How does a small protein hold on to a surface where oily and polar groups sit side by side? This site on VPS25, a subunit of the ESCRT-II complex from green plants, mixes aromatic rings and prolines with charged and hydrogen-bonding side chains. A binder has to cover the former without leaving the latter short of partners.

The target sequence: MQKLGEFKLPHFFNYPPYFTLQPVRDTREKQVQLWKDLILDYCRTQKVFVIGLEEEFPLFSNPVIGRSLTHEAREAFLSALVADGRAEWMDKGHRKCLILWHRIQEWAEILVQFARDNGLEDGVVTMEEIRFGTESQGTELQGIDRTILNRALKILEQKGKLVVFKGTSTDDEGVKFSL

The starting design, a 63-residue minibinder: MTDEEALKALREELKEENGESEEMEEFFEEVEKDPRLIGFLADLFVKNGRIVSDLSDFPYFRR

The predicted pose of the binder on its target:
């Protein structure tokens, strides 16, 4: 059984044609779906929120079989996630991709539940406390990407469920819930 | 011929040529649980004429 850290790789990860973007359209569609599922599962379980196309992302190469995804394949698989609403390009050049195994609306709902679970319905918390604080430990919010968090907070602010405010410094922002 | 029938025939052919191995059986057990993987392998081994692969590149199918 092959692993990347604690992540168990499926047996087909060692099948060399899996790493070659398939020329036959129907076969490529099947390949793309397999890659989408693998990428999402890895990112969710390993808390990887951003994938760079030309960076050392562990799934893009397999040293056991000596194969790596071409740039074209990497872009094709990430673009397929974007088309599903499970990823978003962070720049026009498609160099970095934000992975959304929860959609932004779902992250917003997770934040509301976090506030309820911790008695914060009318409370104040910092963004740092949401990402790394005691109440977020062991939850899906632990280590959440700042871009995702900011977008989820904005949805809730537009709905009147909280306000985001800056302190006297530029270090961190506060969140005042009004649930 | 369905994708499942094609893959079953391939599995039996490989058993006859190479005998069984624990790794090969684990692979096919995993494949049989995932319709998309069944279709992908059936395309490559049977329907597409192995355009981008042959069995020698797949360690579970060696001799």
């Amino acid at each position: 059984m092959q692993k990347l850290g604690e992540f168990k790789l499926p047996h087909f990860f060692n099948y060399p044609p899996y790493f070659t973007l398939q020329p036959v359209r129907d076969t490529r569609e099947k390949q793309v779906q397999l890659w989408k599922d693998l990428i999402l599962d890895y990112c969710r379980t390993q808390k990887v929120f951003v994938i760079g196309l030309e960076e050392e992302f562990p799934l893009f190469s397999n040293p056991v079989i000596g194969r790596s995804l071409t740039h074209e394949a990497r872009e094709a698989f990430l673009s397929a996630l974007v088309a599903d609403g499970r990823a978003e390009w962070m720049d026009k050049g498609h160099r970095k991709c934000l992975i959304l195994w929860h959609r932004i609306q779902e992250w917003a709902e997770i934040l509301v539940q976090f506030a309820r679970d911790n008695g914060l319905e009318d409370g104040v918390v910092t963004m740092e406390e949401i990402r790394f604080g005691t109440e977020s430990q062991g939850t899906e919010l632990q280590g959440i990407d700042r871009t995702i968090l900011n977008r989820a907070l904005k949805i809730l602010e537009q709905k009147g469920k909280l306000v985001v405010f800056k302190g006297t410094s530029t270090d961190d922002e506060g969140v005042k819930f009004s649930l | 011929m369905t994708d499942e029938e094609a893959l079953k025939a391939l599995r039996e052919e490989l058993k006859e040529e190479n005998g069984e191995s624990e790794e090969m059986e684990e692979f096919f057990e995993e494949v049989e649980k995932d319709p998309r993987l069944i279709g992908f392998l059936a395309d490559l081994f049977v329907k597409n004429g192995r355009i981008v692969s042959d069995l020698s590149d797949f360690p579970y199918f060696r001799r």

Every structure and outcome here is a computed prediction rather than an experimental result. At the start, the binder meets VPS25 mostly through its third helix. A script chooses the substitutions, and each variant is built on and compared with the baseline, the best design so far.

## Variant 1: Helix 3 and beyond

Could Asn48→Leu, Val52→Gly, Asp57→Asn and Phe58→Leu cost the binder some of its grip?

Result: Yes, the predicted grip loosens, so the starting design stays. In it, binder Asn48 hydrogen-bonds to target Thr27, Val52 lies against target Gln22 and Pro23, and Asp57 and Phe58 meet target Pro16 and Tyr15, respectively. The variant cannot be placed reliably. Leucine cannot make that hydrogen bond, and glycine may loosen helix 4, but neither effect is isolated.

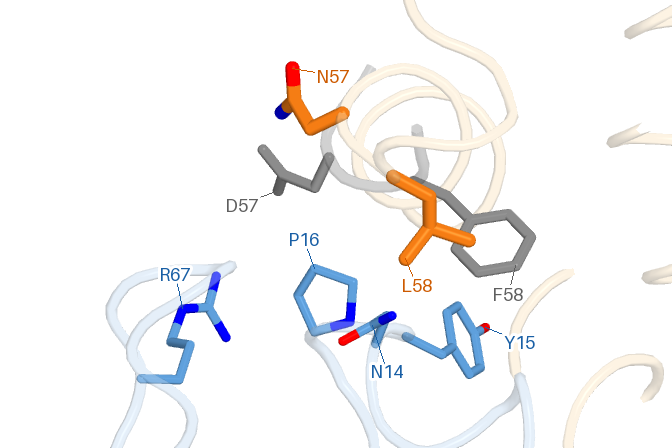
Phe58→Leu and Asp57→Asn, with old side chains gray, new ones orange, and target Asn14, Tyr15, Pro16 and Arg67 blue. Here and below, any dashes link polar atoms that lie close in one sampled model; the text goes by what most predictions agree on, which may be fewer bonds.

## Variant 2: Adding a hydroxyl

Were the binder to carry Glu26→Leu and Phe40→Tyr, how would it fare?

Result: Likely worse than the baseline, and both are dropped. Binder Glu26 only grazes target His11, whereas Phe40 nestles among target Tyr15, Tyr18, Gln22, Thr27, Lys30, Gln31 and Leu34. That pocket may not accommodate tyrosine's hydroxyl, though there is no trustworthy model of the new complex to confirm it.

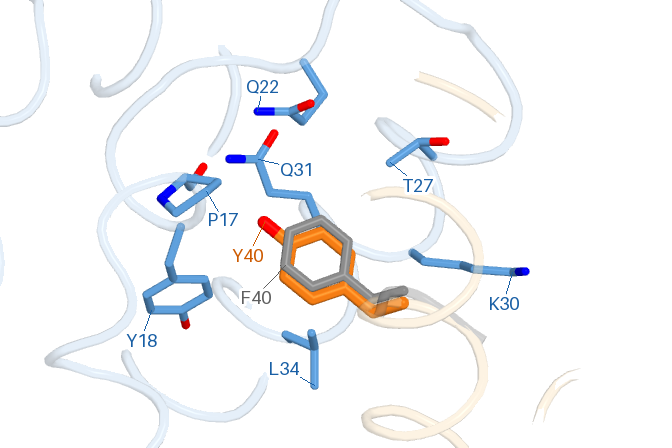
Phe40→Tyr amid target residues including Tyr18, Gln22, Thr27 and Gln31.

## Variant 3: Charge and bulk

Are Arg36→Tyr, Leu41→Glu, Leu44→Trp and Tyr60→Arg likely to harm binding?

Result: Yes, they are likely harmful, and the baseline stands. There, binder Arg36 forms a salt bridge with target Asp37, Leu41 and Leu44 both cover target Tyr15, and Tyr60 has no lasting contact. The variant's placement is uncertain. Putting a charge and a bulky ring into a nonpolar patch could be costly, although the blame cannot be divided.

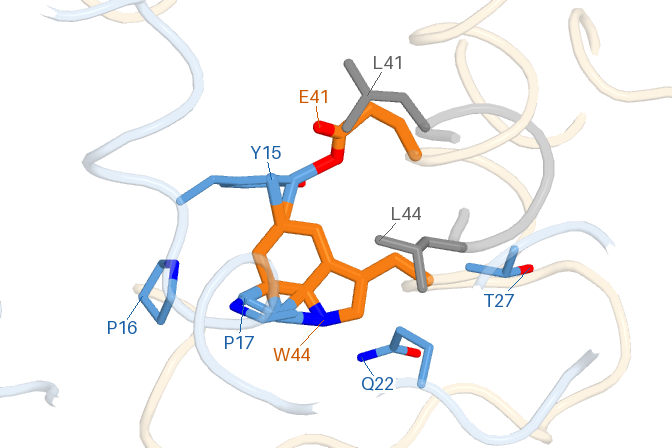
Leu44→Trp and Leu41→Glu near target Tyr15, Pro17 and Thr27.

## Variant 4: Shortening position 36

Does Arg36→Thr improve recognition of the target?

Result: Yes, predicted recognition improves, making this the baseline. On binder helix 3, arginine reaches target Leu34 and Asp37. Threonine gives up the salt bridge and rests against target Lys30, Gln33 and Leu34. Binder Glu26 and Phe27 also settle against target His11, while binder Asp3 loses its salt bridge to target Lys30. Closer packing may be worth more here than these charge pairs.

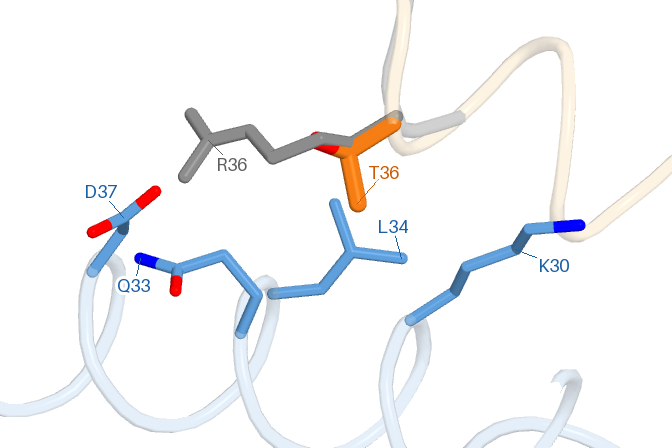
Arg36→Thr beside target Lys30, Gln33, Leu34 and Asp37.

## Variant 5: A ring and an acid

Are Ile38→Phe and Ser56→Glu predicted to strengthen or weaken binding?

Result: They are predicted to strengthen it, and both carry forward. Neither position, in helices 3 and 4, steadily touches VPS25 before or after. Elsewhere, binder Glu26 gains a hydrogen bond to target His11, Asp54 meets target Pro17, and Phe40 loses contact with target Lys30. The benefit is presumably indirect.

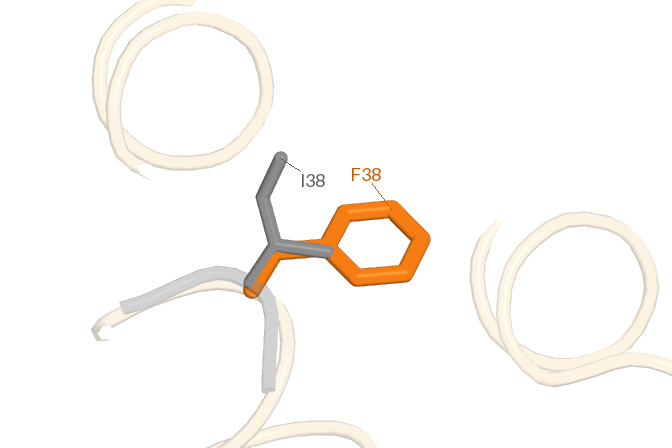
Ile38→Phe, with no target residue close enough to draw.

## Variant 6: Helix 2 and the next loop

Could Glu30→Tyr and Asp34→Glu loosen the binder's hold?

Result: Yes, the modelled hold weakens sharply, and both are discarded. In the baseline, binder Glu30 lies against target Pro10 and His11 and hydrogen-bonds to the backbone of target His11 and Phe12. Binder Asp34 merely brushes target Leu34. No convincing complex emerges for the variant, plausibly because tyrosine cannot reproduce a carboxylate's hydrogen bonds.

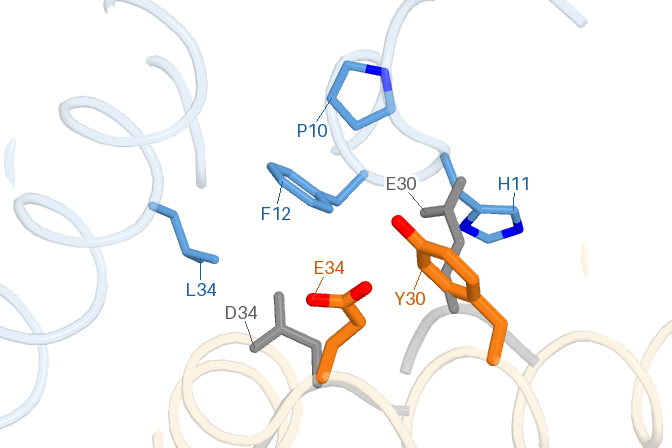
Glu30→Tyr and Asp34→Glu with target Pro10, His11, Phe12 and Leu34.

## Variant 7: Two leucines

How would a binder carrying Leu41→Ile and Leu44→Val compare with the baseline?

Result: Likely better, so it takes over. Binder Ile41 still meets target Tyr15, while Val44 keeps target Pro17 but lets go of target Tyr15 and Thr27. Binder Glu30 gains packing against target Phe12, although binder Phe45, Asp54 and Tyr60 lose contacts. Compact, branched side chains may seat helix 3 more comfortably.

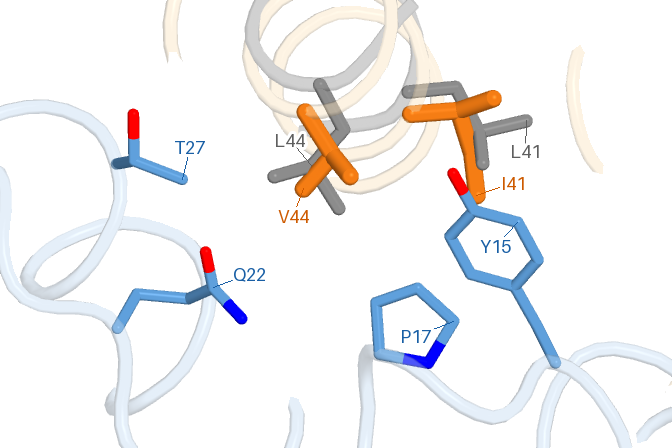
Leu44→Val and Leu41→Ile facing target Tyr15, Pro17, Gln22 and Thr27.

## Variant 8: Moving a positive charge

Are Lys47→Gln and Asn48→Arg likely to hurt binding?

Result: No, they are likely beneficial, and both join the baseline. Binder Lys47 sits near another positive charge, target Lys30. Glutamine instead touches target Val24 and hydrogen-bonds to target Thr27. Binder position 48 gives up its own contact with that valine, and binder Ile51 picks up target Pro23. Trading repulsion for a hydrogen bond is a plausible explanation, though the substitutions are not tested separately.

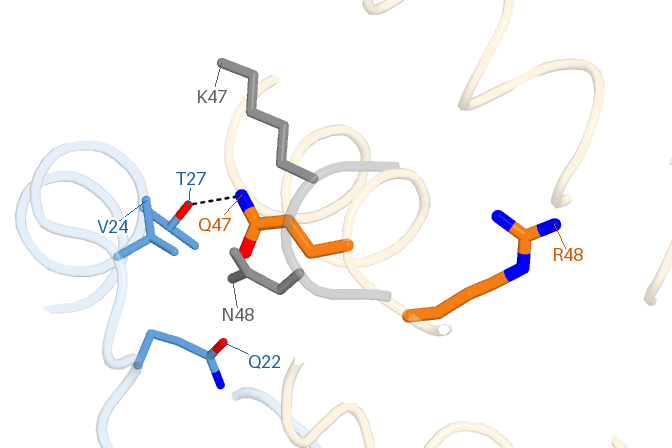
Lys47→Gln and Asn48→Arg near target Gln22, Val24 and Thr27.

## Variant 9: Positions 41 and 47

Do Ile41→Leu and Gln47→Lys confer better recognition?

Result: No, predicted recognition becomes much worse, and neither reversion is kept. Binder position 41 touches target Tyr15 either way, but Lys47 loses glutamine's contacts with target Val24 and Thr27. That makes lysine the more obvious suspect, without clearing leucine.

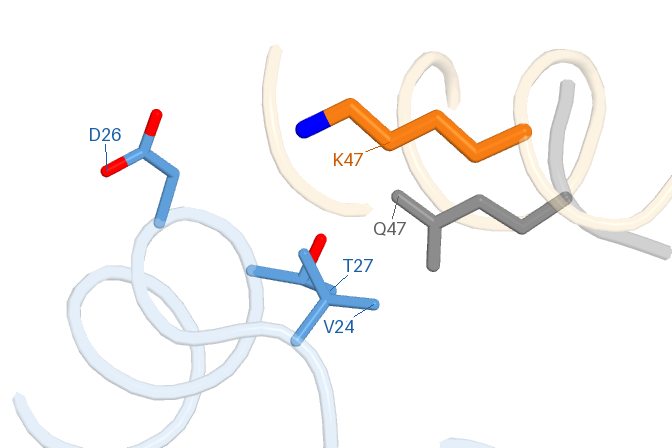
Gln47→Lys beside target Val24, Asp26 and Thr27.

## Variant 10: Two smaller side chains

Should Glu26→Ser and Ile41→Val strengthen or weaken binding?

Result: Neither; predicted binding is about the same, and the baseline stays. Binder Ser26 still touches target His11 without glutamate's hydrogen bond, and Val41 still meets target Tyr15. That hydrogen bond appears dispensable, at least in this pairing.

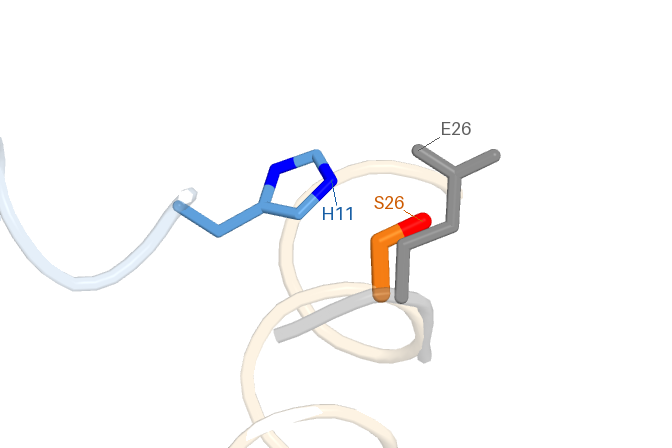
Glu26→Ser next to target His11.

## Variant 11: The tail

Could Arg62→Ser cost the binder any grip?

Result: No, the computed grip stays as before, and the baseline is unchanged. Neither side chain makes lasting contact with VPS25 from this terminal loop, which probably explains the indifference.

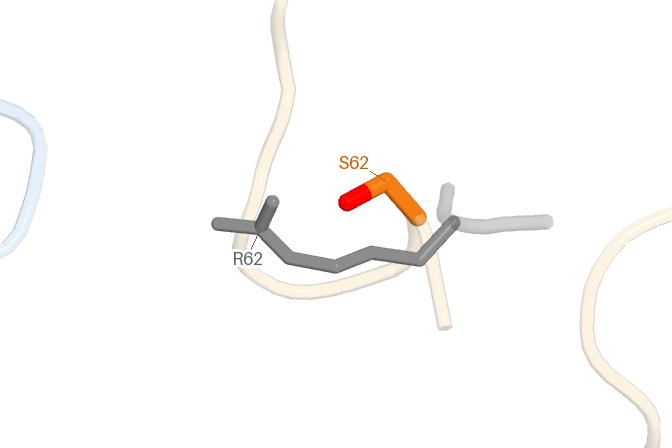
Arg62→Ser, with no target residue within drawing range.

## Variant 12: Across helices 2 and 3

Were the binder to carry Phe27→Arg, Asp34→Leu, Thr36→Ala and Gly39→Trp, how would it fare?

Result: Likely far worse, and the set is rejected. In the baseline, binder Phe27 lies against target His11, Phe12 and Tyr15, and Thr36 against target Lys30, Gln33 and Leu34. Binder Asp34 and Gly39 scarcely reach the target. Lost aromatic packing or crowding by tryptophan could each matter, but the variant has no dependable bound structure to inspect.

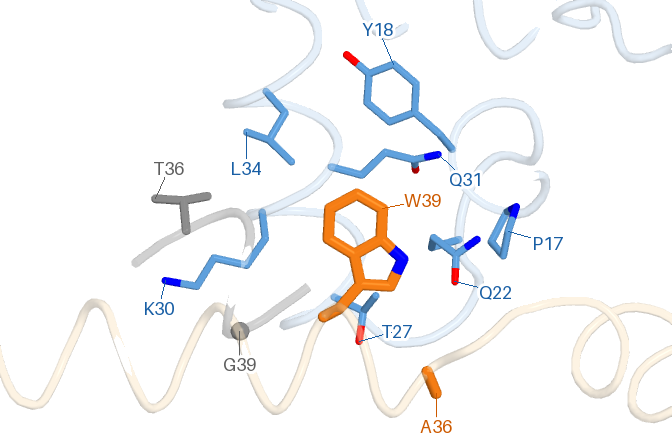
Gly39→Trp and Thr36→Ala with target residues including Thr27, Lys30, Gln31 and Leu34.

## Variant 13: Helix 1 and the loops

Are Leu10→Phe, Glu17→Ala, Asp34→Asn and Tyr60→Glu likely to be harmful?

Result: No, they likely help, giving a new baseline. Binder Phe10 reaches target Tyr15, which leucine does not, while binder Phe27 and Leu55 leave that ring. Binder position 17 stays clear of VPS25, Asn34 still skims target Leu34, and Glu60 drops a faint contact with target His11. The new aromatic contact may contribute, but the credit belongs to the set.

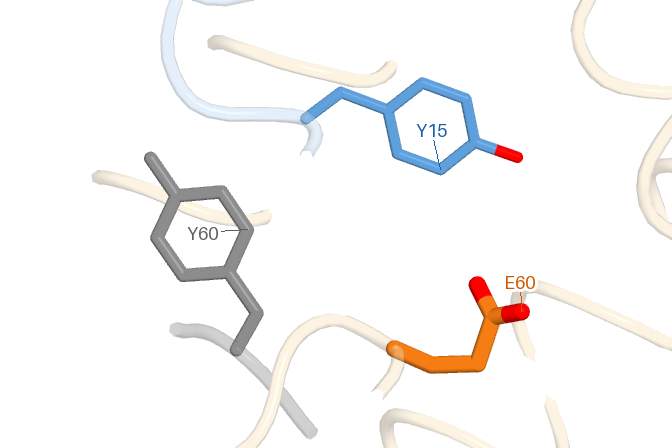
Tyr60→Glu with target Tyr15, the old binder overlaid on the new pose.

## Variant 14: Helices 1 and 3

Do Asn18→Arg and Gly49→Val improve recognition?

Result: No, modelled recognition falls steeply, so neither is retained. Neither position steadily contacts VPS25 in either design. Elsewhere, binder Glu30 loses packing against target Phe12, and Phe40 exchanges target Lys30 for Pro17. These shifts do not readily explain so large a drop; strain within the binder is one possibility.

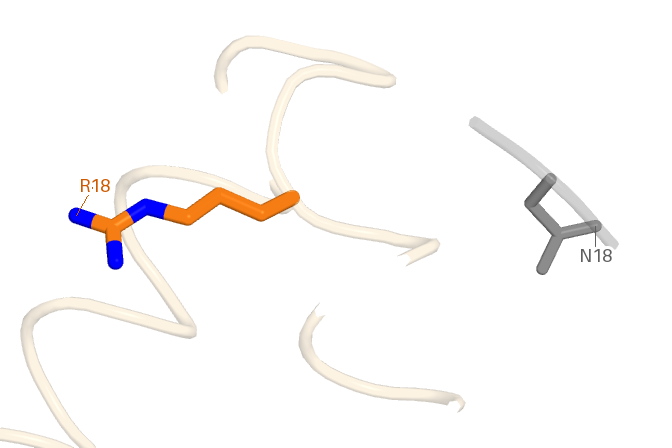
Asn18→Arg, the old binder overlaid on the new pose, with no target residue near enough to show.

## Variant 15: Position 58 alone

Is Phe58→Leu predicted to strengthen or weaken binding?

Result: Neither; predicted binding holds level, and phenylalanine stays. In this baseline, the loop position has no stable target contact with either side chain. That does not clear the substitution in variant 1, where it replaces a ring touching target Tyr15.

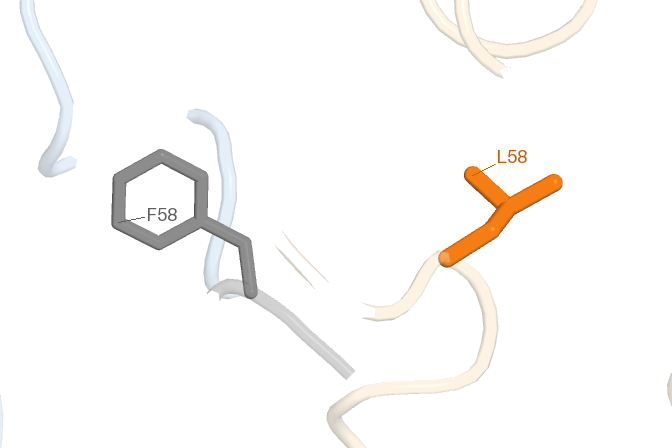
Phe58→Leu, the old binder overlaid on the new pose, with no target residue in range.

## Variant 16: Two glutamates

Could Glu26→Asp and Glu30→Gln cost some grip?

Result: Yes, the predicted grip slackens, and the baseline stands. Binder Asp26 still touches target His11. Binder Gln30 keeps its packing and backbone hydrogen bond there, but loses target Pro10 and Phe12, including the latter's backbone bond. As in variant 6, the likely reason is that a carboxylate, with both oxygens able to accept hydrogen bonds, suits this stretch of backbone.

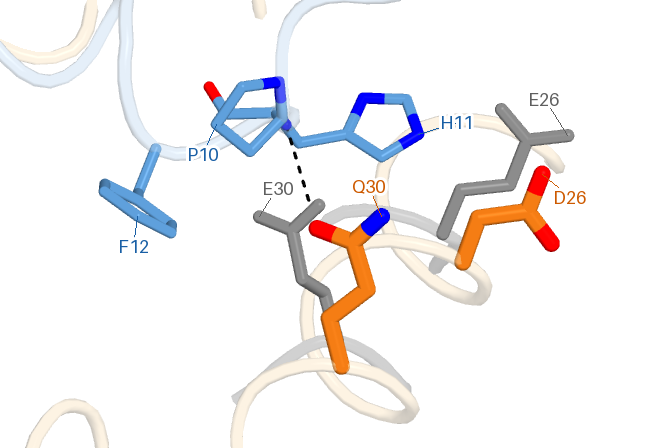
Glu30→Gln and Glu26→Asp beside target Pro10, His11 and Phe12.

## Variant 17: Helices 1 and 4

How would the binder fare with Leu14→Val and Asp54→Ile?

Result: Likely on par with the baseline, which is kept. Neither position holds a target contact before or after. Binder Leu55 gains one with target Pro23, to no evident benefit.

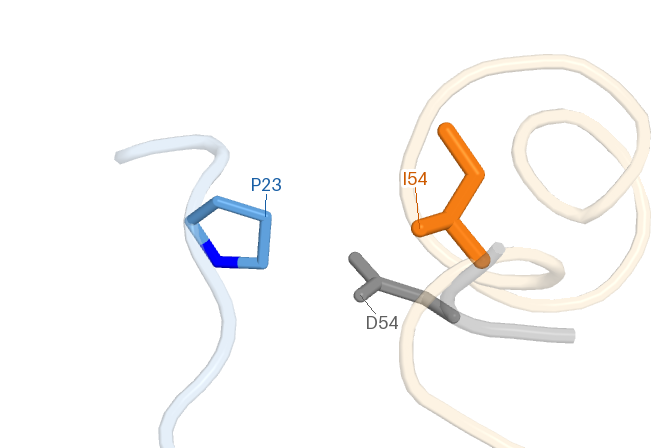
Asp54→Ile near target Pro23.

## What VPS25 wants from a binder

The best design is variant 13, predicted to bind far better than the start. It carries Leu10→Phe, Glu17→Ala, Asp34→Asn, Arg36→Thr, Ile38→Phe, Leu41→Ile, Leu44→Val, Lys47→Gln, Asn48→Arg, Ser56→Glu and Tyr60→Glu.

Its sequence: MTDEEALKAFREELKEANGESEEMEEFFEEVEKNPTLFGFIADVFVQRGRIVSDLEDFPEFRR

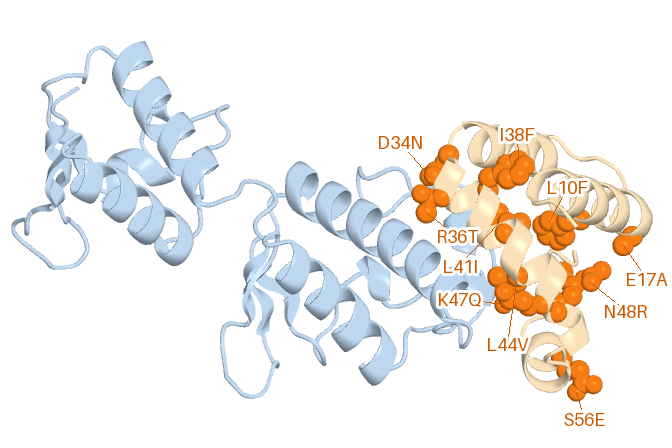
The final complex, with VPS25 pale blue, the binder pale orange, and side chains that differ from the start as orange spheres.

The predictions favor a binder helix 3 with Phe40 in the central pocket and compact side chains around it: Thr36 against target Leu34, Ile41 or valine against target Tyr15, and Val44 against target Pro17. At the polar edge, binder Gln47 and Asp43 hydrogen-bond to target Thr27. That aspartate, never varied, also pairs with target Lys30.

On binder helix 2, they favor Glu30's carboxylate against the backbone of target His11 and Phe12, with binder Phe27 covering the same residues. From helix 1, binder Phe10 adds a ring beside target Tyr15.

The predictions argue against replacing binder Glu30 or Phe40, placing lysine at binder position 47, and adding charge or bulk to the nonpolar face of helix 3, though each warning comes from combined substitutions. Positions outside the interface also deserve care, since changes there can move predicted binding in either direction.